# Editing a nanobody against the phosphocarrier protein HPr

The target is the phosphocarrier protein HPr from Bacillota: MEKVTVTVVNAVGLHARPASLLTKLVKGFECDIEVYKNGNDNKRHQPKSILSIMALGAVQGDKLTFEAKGKDEKEAIKAIEDFVRNGCGE

The starting nanobody, numbered sequentially along its chain: QVQLVESGGGMVQPGGSLRLSCAASGFTISDYLMSWVRRAPGKGPEWVSYIFRVGSVTIYADSVKGRFTISRDNAKNTLYLQMNSLKPEDTALYYCARGSTEDGKRFDYWGQGTQVTVSS

Co-folded model of the target and the binder:
């Protein structure tokens, strides 16, 4: 299992456009991926689902923890870290 | 010293192709997320594409998807953008940018840009 915590830099948060791009990115990996915000690991979301990502309600400054488990878990975590840190395509 | 130098721009007719290059020095290009960003006349910056440290992972803006391809050559420490089926709306100054390794920052180094002009 691999994990990373990154801060949302998007001024309007993970609204539909950055959420869609994040979902497209994570769907390219085979591993199981979950995300939660600000240490609340009891309320987990599925980044492979745009509806789940939108329900996460992430805003600028929120800290997102992604956990990946599977054969490509390291590659997935590296890509997610780079993508979210750099503004999710915005 | 980190430097990014873009080249390969020029004038081309609609439907044409260009390949942009970004020569990197002072760092190893495969250690960073790299991006192409463009600025059309009178507009702010618009990201075009990312290539991640895991070199097979790329993402494109919807406006260029299927027409542009980002790639890199680690032996030459060079980033590329292959642009096909160019449209007048692709006219812009194209920049190469290095993704920051600091949380909360987007890009820490930029090139000077190379001009692409698509007109009939």
């Amino acid at each position: 299992m691999e994990k990373v915590t990154v801060t949302v830099v998007n001024a309007v948060g993970l609204h539909a456009r950055p959420a869609s791009l994040l979902t497209k990115l994570v769907k390219g990996f085979e591993c199981d991926i979950e995300v939660y915000k600000n240490g609340n690991d009891n309320k987990r979301h599925q980044p492979k689902s745009i509806l789940s990502i939108m329900a996460l309600g992430a805003v600028q400054g929120d800290k997102l923890t992604f956990e990946a488990k599977g054969k490509d878990e390291k590659e997935a975590i590296k890509a997610i870290e780079d993508f979210v840190r750099n503004g999710c395509g915005e | 010293q980190v430097q990014l130098v873009e080249s390969g721009g020029g004038m081309v007719q609609p439907g044409g192709s260009l390949r942009l290059s970004c020569a990197a020095s002072g760092f190893t290009i495969s250690d960073y997320l790299m991006s192409w960003v463009r600025r059309a006349p009178g507009k702010g910056p618009e990201w075009v594409s990312y290539i991640f440290r895991v070199g097979s992972v790329t993402i494109y803006a919807d406006s260029v998807k299927g027409r542009f391809t980002i790639s890199r050559d680690n032996a030459k420490n060079t980033l590329y953008l292959q642009m096909n089926s160019l449209k007048p709306e692709d006219t812009a100054l194209y920049y190469c940018a290095r993704g920051s390794t600091e949380d909360g920052k987007r890009f820490d180094y930029w090139g000077q840009g190379t001009q692409v002009t698509v007109s009939s």

All structures and binding outcomes here are computed predictions, not measurements.

## 1. D103P

How does D103P compare with the starting design in predicted affinity? It does better and becomes the baseline. In the binder's CDR3, Asp103 hydrogen-bonds to target Thr7, whereas Pro103 only grazes target Arg85. Binder Arg106, however, gains a hydrogen bond to the backbone of target Val9. Proline's rigid ring may favor a loop shape worth more than the lost bonds.

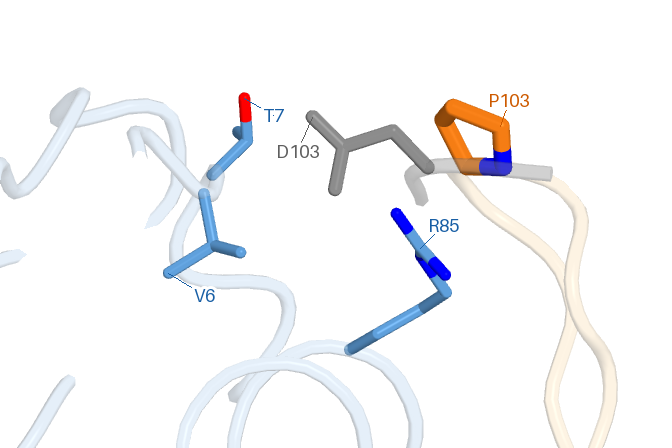
D103P near target Val6, Thr7 and Arg85, with the old side chain gray, the new one orange and target residues blue. Dashes in these pictures mark polar contacts in a single prediction; the description keeps to bonds found in a majority of the models.

## 2. T101E

Should you prioritize T101E when choosing binders to make? No, predicted binding falls sharply. Thr101 in CDR3 only brushes target Arg85, and with glutamate the binder cannot be placed reliably. An acid near arginine sounds attractive, and that faint contact does not explain the loss.

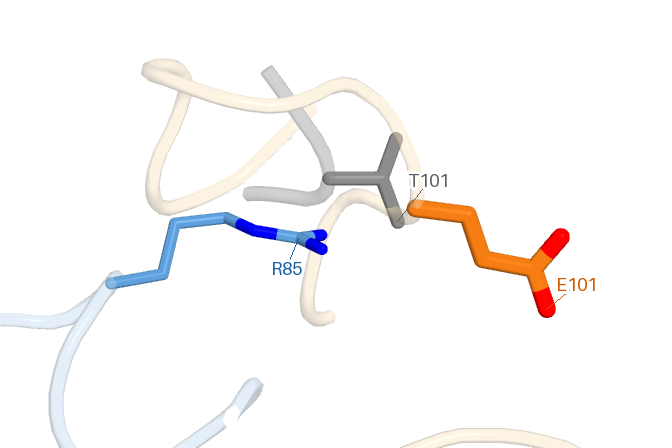
T101E beside target Arg85.

## 3. I59P

Can you order I59P without worrying about losing binding? No, binding is expected to drop steeply. Ile59 in CDR2 rests against target Leu25 and Phe83, while the proline candidate has no dependable bound structure. Proline probably fits this hydrophobic patch poorly and may also distort the binder's backbone.

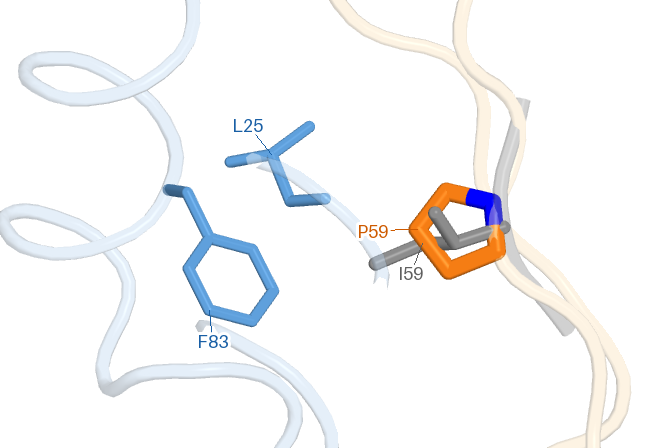
I59P with target Leu25 and Phe83.

## 4. F52Y

Is binding tighter or looser after F52Y? The prediction is much looser. Phe52 in CDR2 nestles among target Leu25, Ala79, Asp82 and Phe83, but tyrosine yields no convincing complex. Its added hydroxyl may be hard to accommodate in this largely nonpolar site.

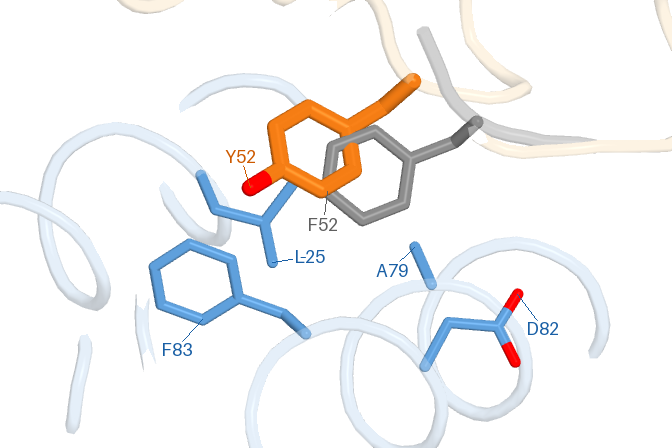
F52Y among target Leu25, Ala79, Asp82 and Phe83.

## 5. L33D

Is L33D an improvement or a regression in modelled binding? It is a large regression. Leu33 in CDR1 lies against target Asp82 and Asn86, and aspartate leaves the binder's placement uncertain. The edit likely sacrifices packing while bringing a negative charge close to the target's own.

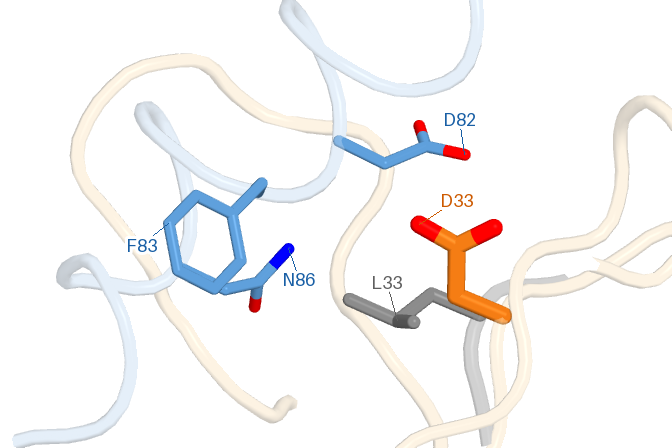
L33D laid onto the earlier design's pose, near target Asp82, Phe83 and Asn86.

## 6. R53E

Does R53E make the nanobody a weaker binder? Yes, it is predicted to be far weaker. Arg53 in CDR2 forms a salt bridge with target Asp82, and no clear binding mode emerges with glutamate. Losing that charge pair is the likely cause, perhaps with added repulsion between the acids.

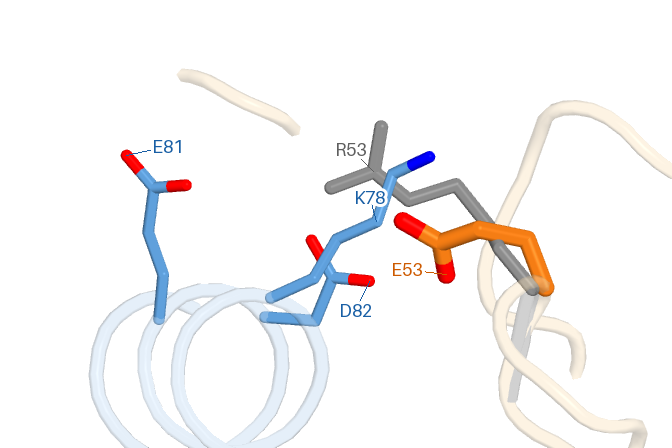
R53E laid onto the earlier design's pose, near target Lys78, Glu81 and Asp82.

## 7. K105N

How does K105N compare with the baseline in predicted affinity? It falls short. Lys105 in CDR3 lightly touches target Arg85 and Asn86, while the shorter asparagine keeps no consistent contact. Lysine's reach may help, though such marginal contacts are thin evidence.

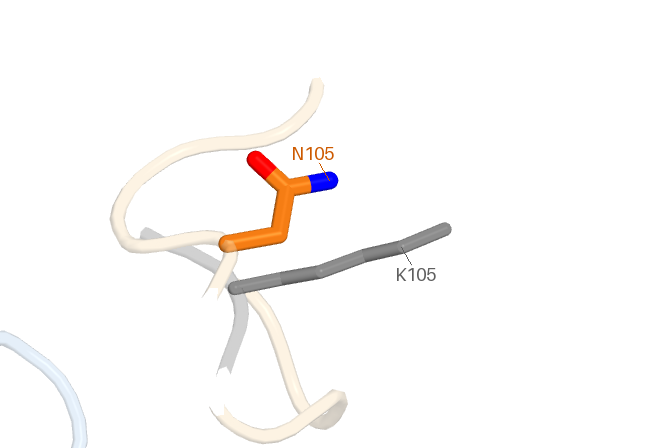
K105N, with no target residue close enough to be drawn.

## 8. P103L

Does P103L deserve priority among the binders to make? No, computed binding is far poorer. The binder's Pro103 only skims target Arg85, yet leucine gives no trustworthy complex. This suggests that proline contributes by constraining the loop, which a hydrophobic side chain alone cannot reproduce.

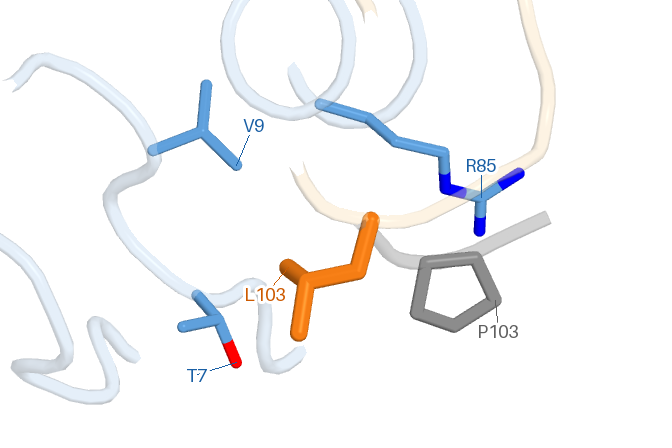
P103L near target Thr7, Val9 and Arg85.

## 9. Y50W

Can you order Y50W without fear of losing binding? Yes, binding is predicted to improve greatly, and this candidate, which retains D103P, becomes the baseline. Tyr50 in CDR2 contacts target Phe83 and Gly89. Tryptophan keeps both and also reaches target Leu21, so its larger ring plausibly covers the hydrophobic surface better.

Its neighbors adjust too. The binder's framework Trp47 gives up target Leu21, settles against target Glu90 and gains a backbone hydrogen bond to target Arg17. Binder Phe52 loses its contact with target Asp82.

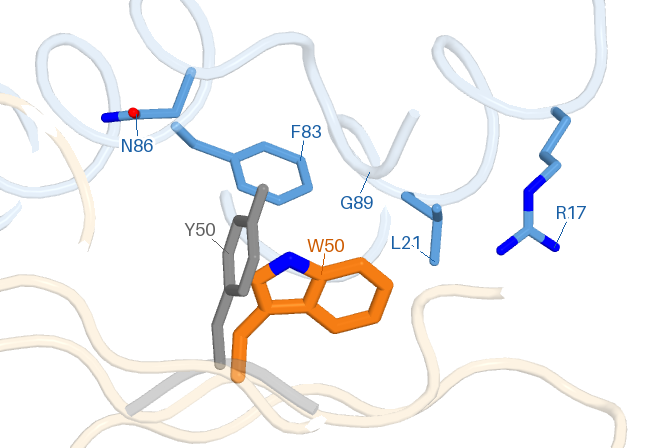
Y50W with target Arg17, Leu21, Phe83, Asn86 and Gly89.

## 10. S100R

Does S100R tighten or loosen modelled binding? It loosens it. Both serine and arginine at this CDR3 position hydrogen-bond to target Asn86 through their backbone, and binder Thr101 gains a backbone hydrogen bond to target Arg85. These contacts do not account for the decline.

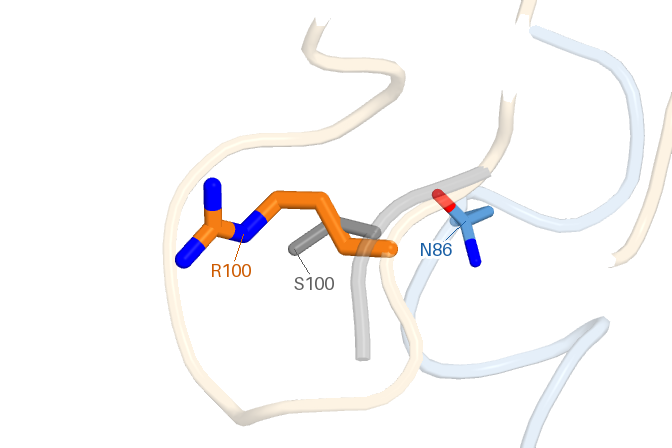
S100R beside target Asn86.

## 11. F52L

Is F52L a step forward or back for binding? It is predicted to be a long step back. At binder position 52, leucine still meets target Leu25 and Ala79 but loses Phe83. Binder Arg53 adds packing against target Asp82, apparently too little to compensate. Together with F52Y, this suggests that the site prefers a ring with phenylalanine's reach and no polar tip.

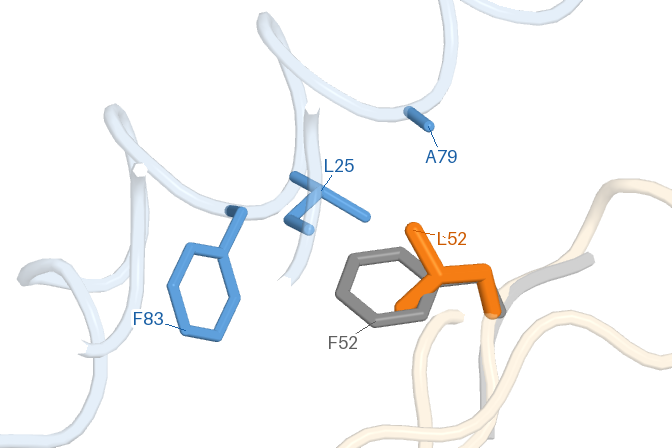
F52L with target Leu25, Ala79 and Phe83.

## 12. R53L

Does R53L weaken predicted binding? Yes, severely. Leucine cannot form the salt bridge that binder Arg53 makes with target Asp82, and the candidate finds no reliable orientation. Since leucine is neutral, removing the positive charge seems damaging even without added repulsion.

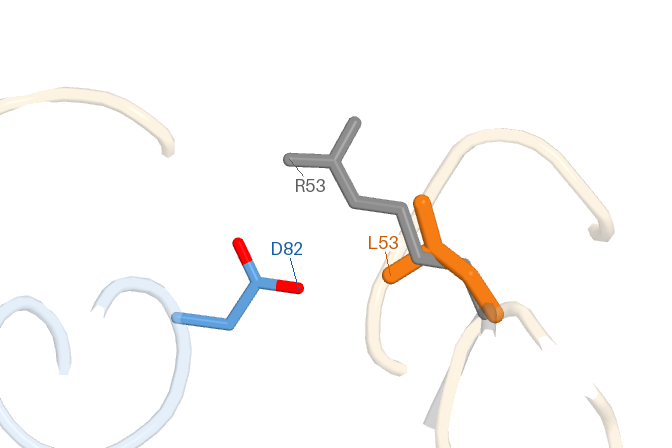
R53L laid onto the earlier design's pose, beside target Asp82.

## 13. V57M

Where does V57M stand against the baseline in computed affinity? It matches it closely, so valine stays. Val57 in CDR2 leans on target Phe29, and the longer methionine also reaches target Leu25 and Gly28. Extra contact need not help, perhaps because holding a flexible side chain still has its own cost.

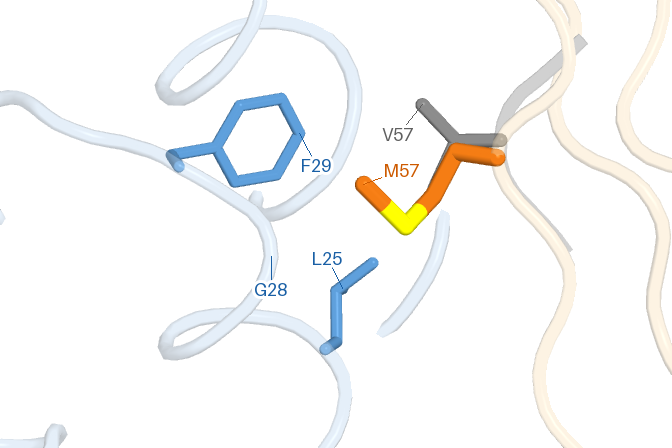
V57M with target Leu25, Gly28 and Phe29.

## 14. R53Y

Should R53Y be high on your list to make? No, expected binding plunges. Tyrosine removes binder Arg53's charge pairing with target Asp82, and the bound arrangement becomes doubtful. Acidic, aliphatic and aromatic replacements all fare badly, which points to a need for positive charge here.

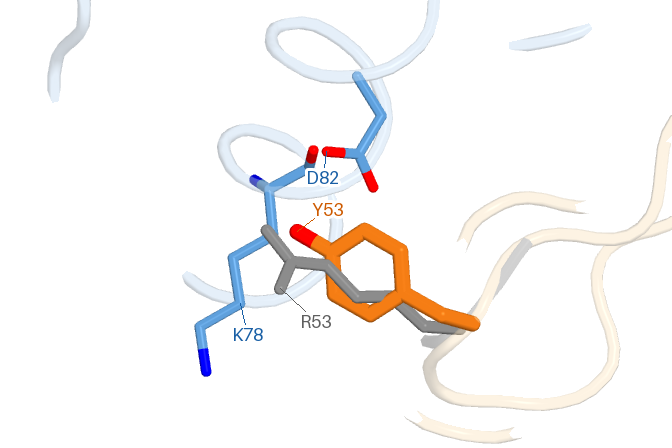
R53Y laid onto the earlier design's pose, near target Lys78 and Asp82.

## 15. S100L

Can you order S100L and expect to keep the same binding? No, the prediction is a drop. Binder Leu100 keeps serine's backbone hydrogen bond to target Asn86 and adds packing there, while binder Thr101 gains a backbone bond to target Arg85. However, binder Phe107 loses its backbone bond to target Asn86. Since arginine also hurts, the loop may prefer a small residue at this position.

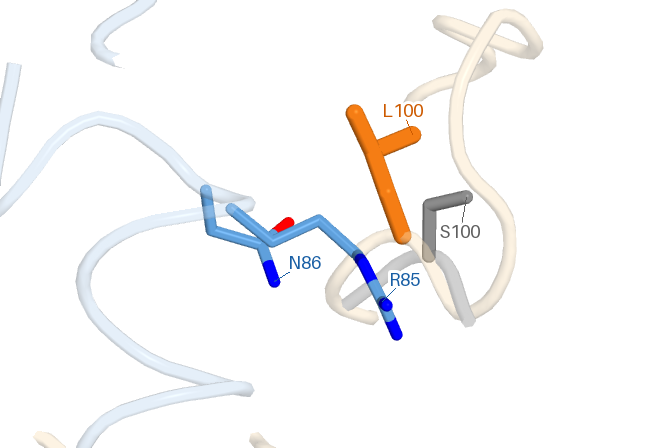
S100L near target Arg85 and Asn86.

## 16. I59Y

Is the predicted grip tighter or looser after I59Y? It is far looser. Binder Ile59 touches target Lys24, Leu25 and Phe83 in this baseline, and tyrosine retains only Phe83. Binder Trp47 also loses target Arg17, Gly89 and Glu90.

There are gains elsewhere: binder Phe52 meets target Asp82, and binder Arg53 bonds to the backbone of target Lys78 and pairs with target Glu81. The pattern suggests that the bulky ring shifts the binder away from a fit that isoleucine allows.

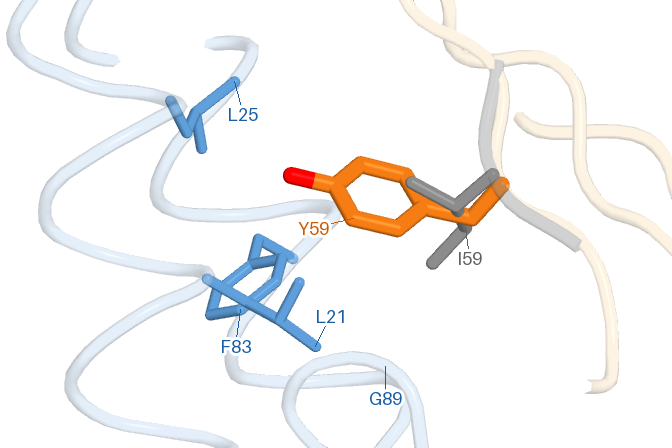
I59Y with the old binder laid onto the new pose, near target Leu21, Leu25, Phe83 and Gly89.

## 17. G99S

Is G99S an improvement or a regression over the baseline? It is a large regression in predicted binding. Glycine and serine at this CDR3 position both just graze target Asn86, but binder Phe107 loses its backbone hydrogen bond to that residue. Having no side chain, glycine may permit a loop shape that serine disturbs.

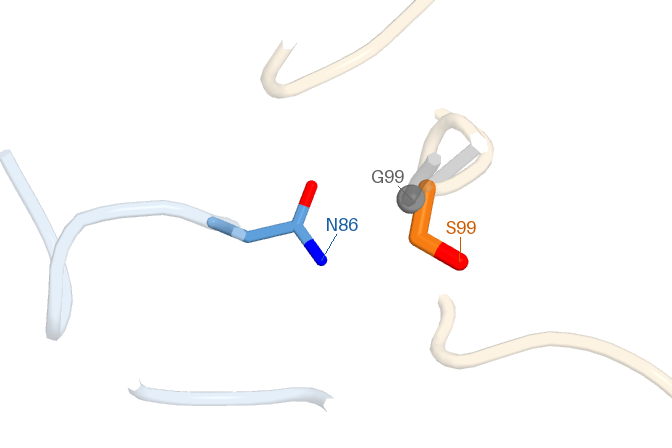
G99S beside target Asn86.

## What HPr wants from a binder

The best design carries Y50W+D103P and is predicted to bind far better than the start: QVQLVESGGGMVQPGGSLRLSCAASGFTISDYLMSWVRRAPGKGPEWVSWIFRVGSVTIYADSVKGRFTISRDNAKNTLYLQMNSLKPEDTALYYCARGSTEPGKRFDYWGQGTQVTVSS

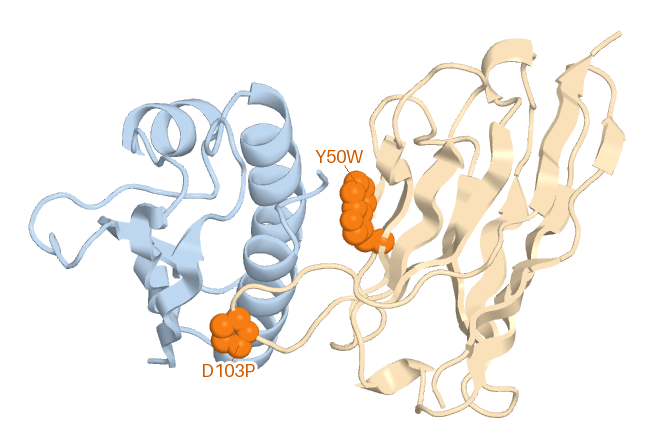
The final complex, with the target pale blue, the binder pale orange and the Y50W+D103P side chains as orange spheres.

The predictions favor closely fitted hydrophobic side chains over the target's helical patch of Leu21, Leu25, Ala79 and Phe83. On the binder, that means tryptophan at 50, phenylalanine at 52 and isoleucine at 59, with valine or methionine at 57. Alongside them, binder Arg53 supplies a positive partner for target Asp82, and binder Leu33 covers target Asp82 and Asn86. Framework Trp47 and Asp62 also join the interface, the latter pairing with target Lys24, though neither is tested by an edit.

In CDR3, where binder Ser100, Arg106 and Phe107 gather around target Asn86, loop shape appears to matter, and the predictions favor Gly99, a small residue at 100, Thr101, Pro103 and Lys105. They argue against acids at binder positions 33, 53 and 101, against losing the charge at 53, against tyrosine or leucine at 52, and against proline or a bulky ring at 59.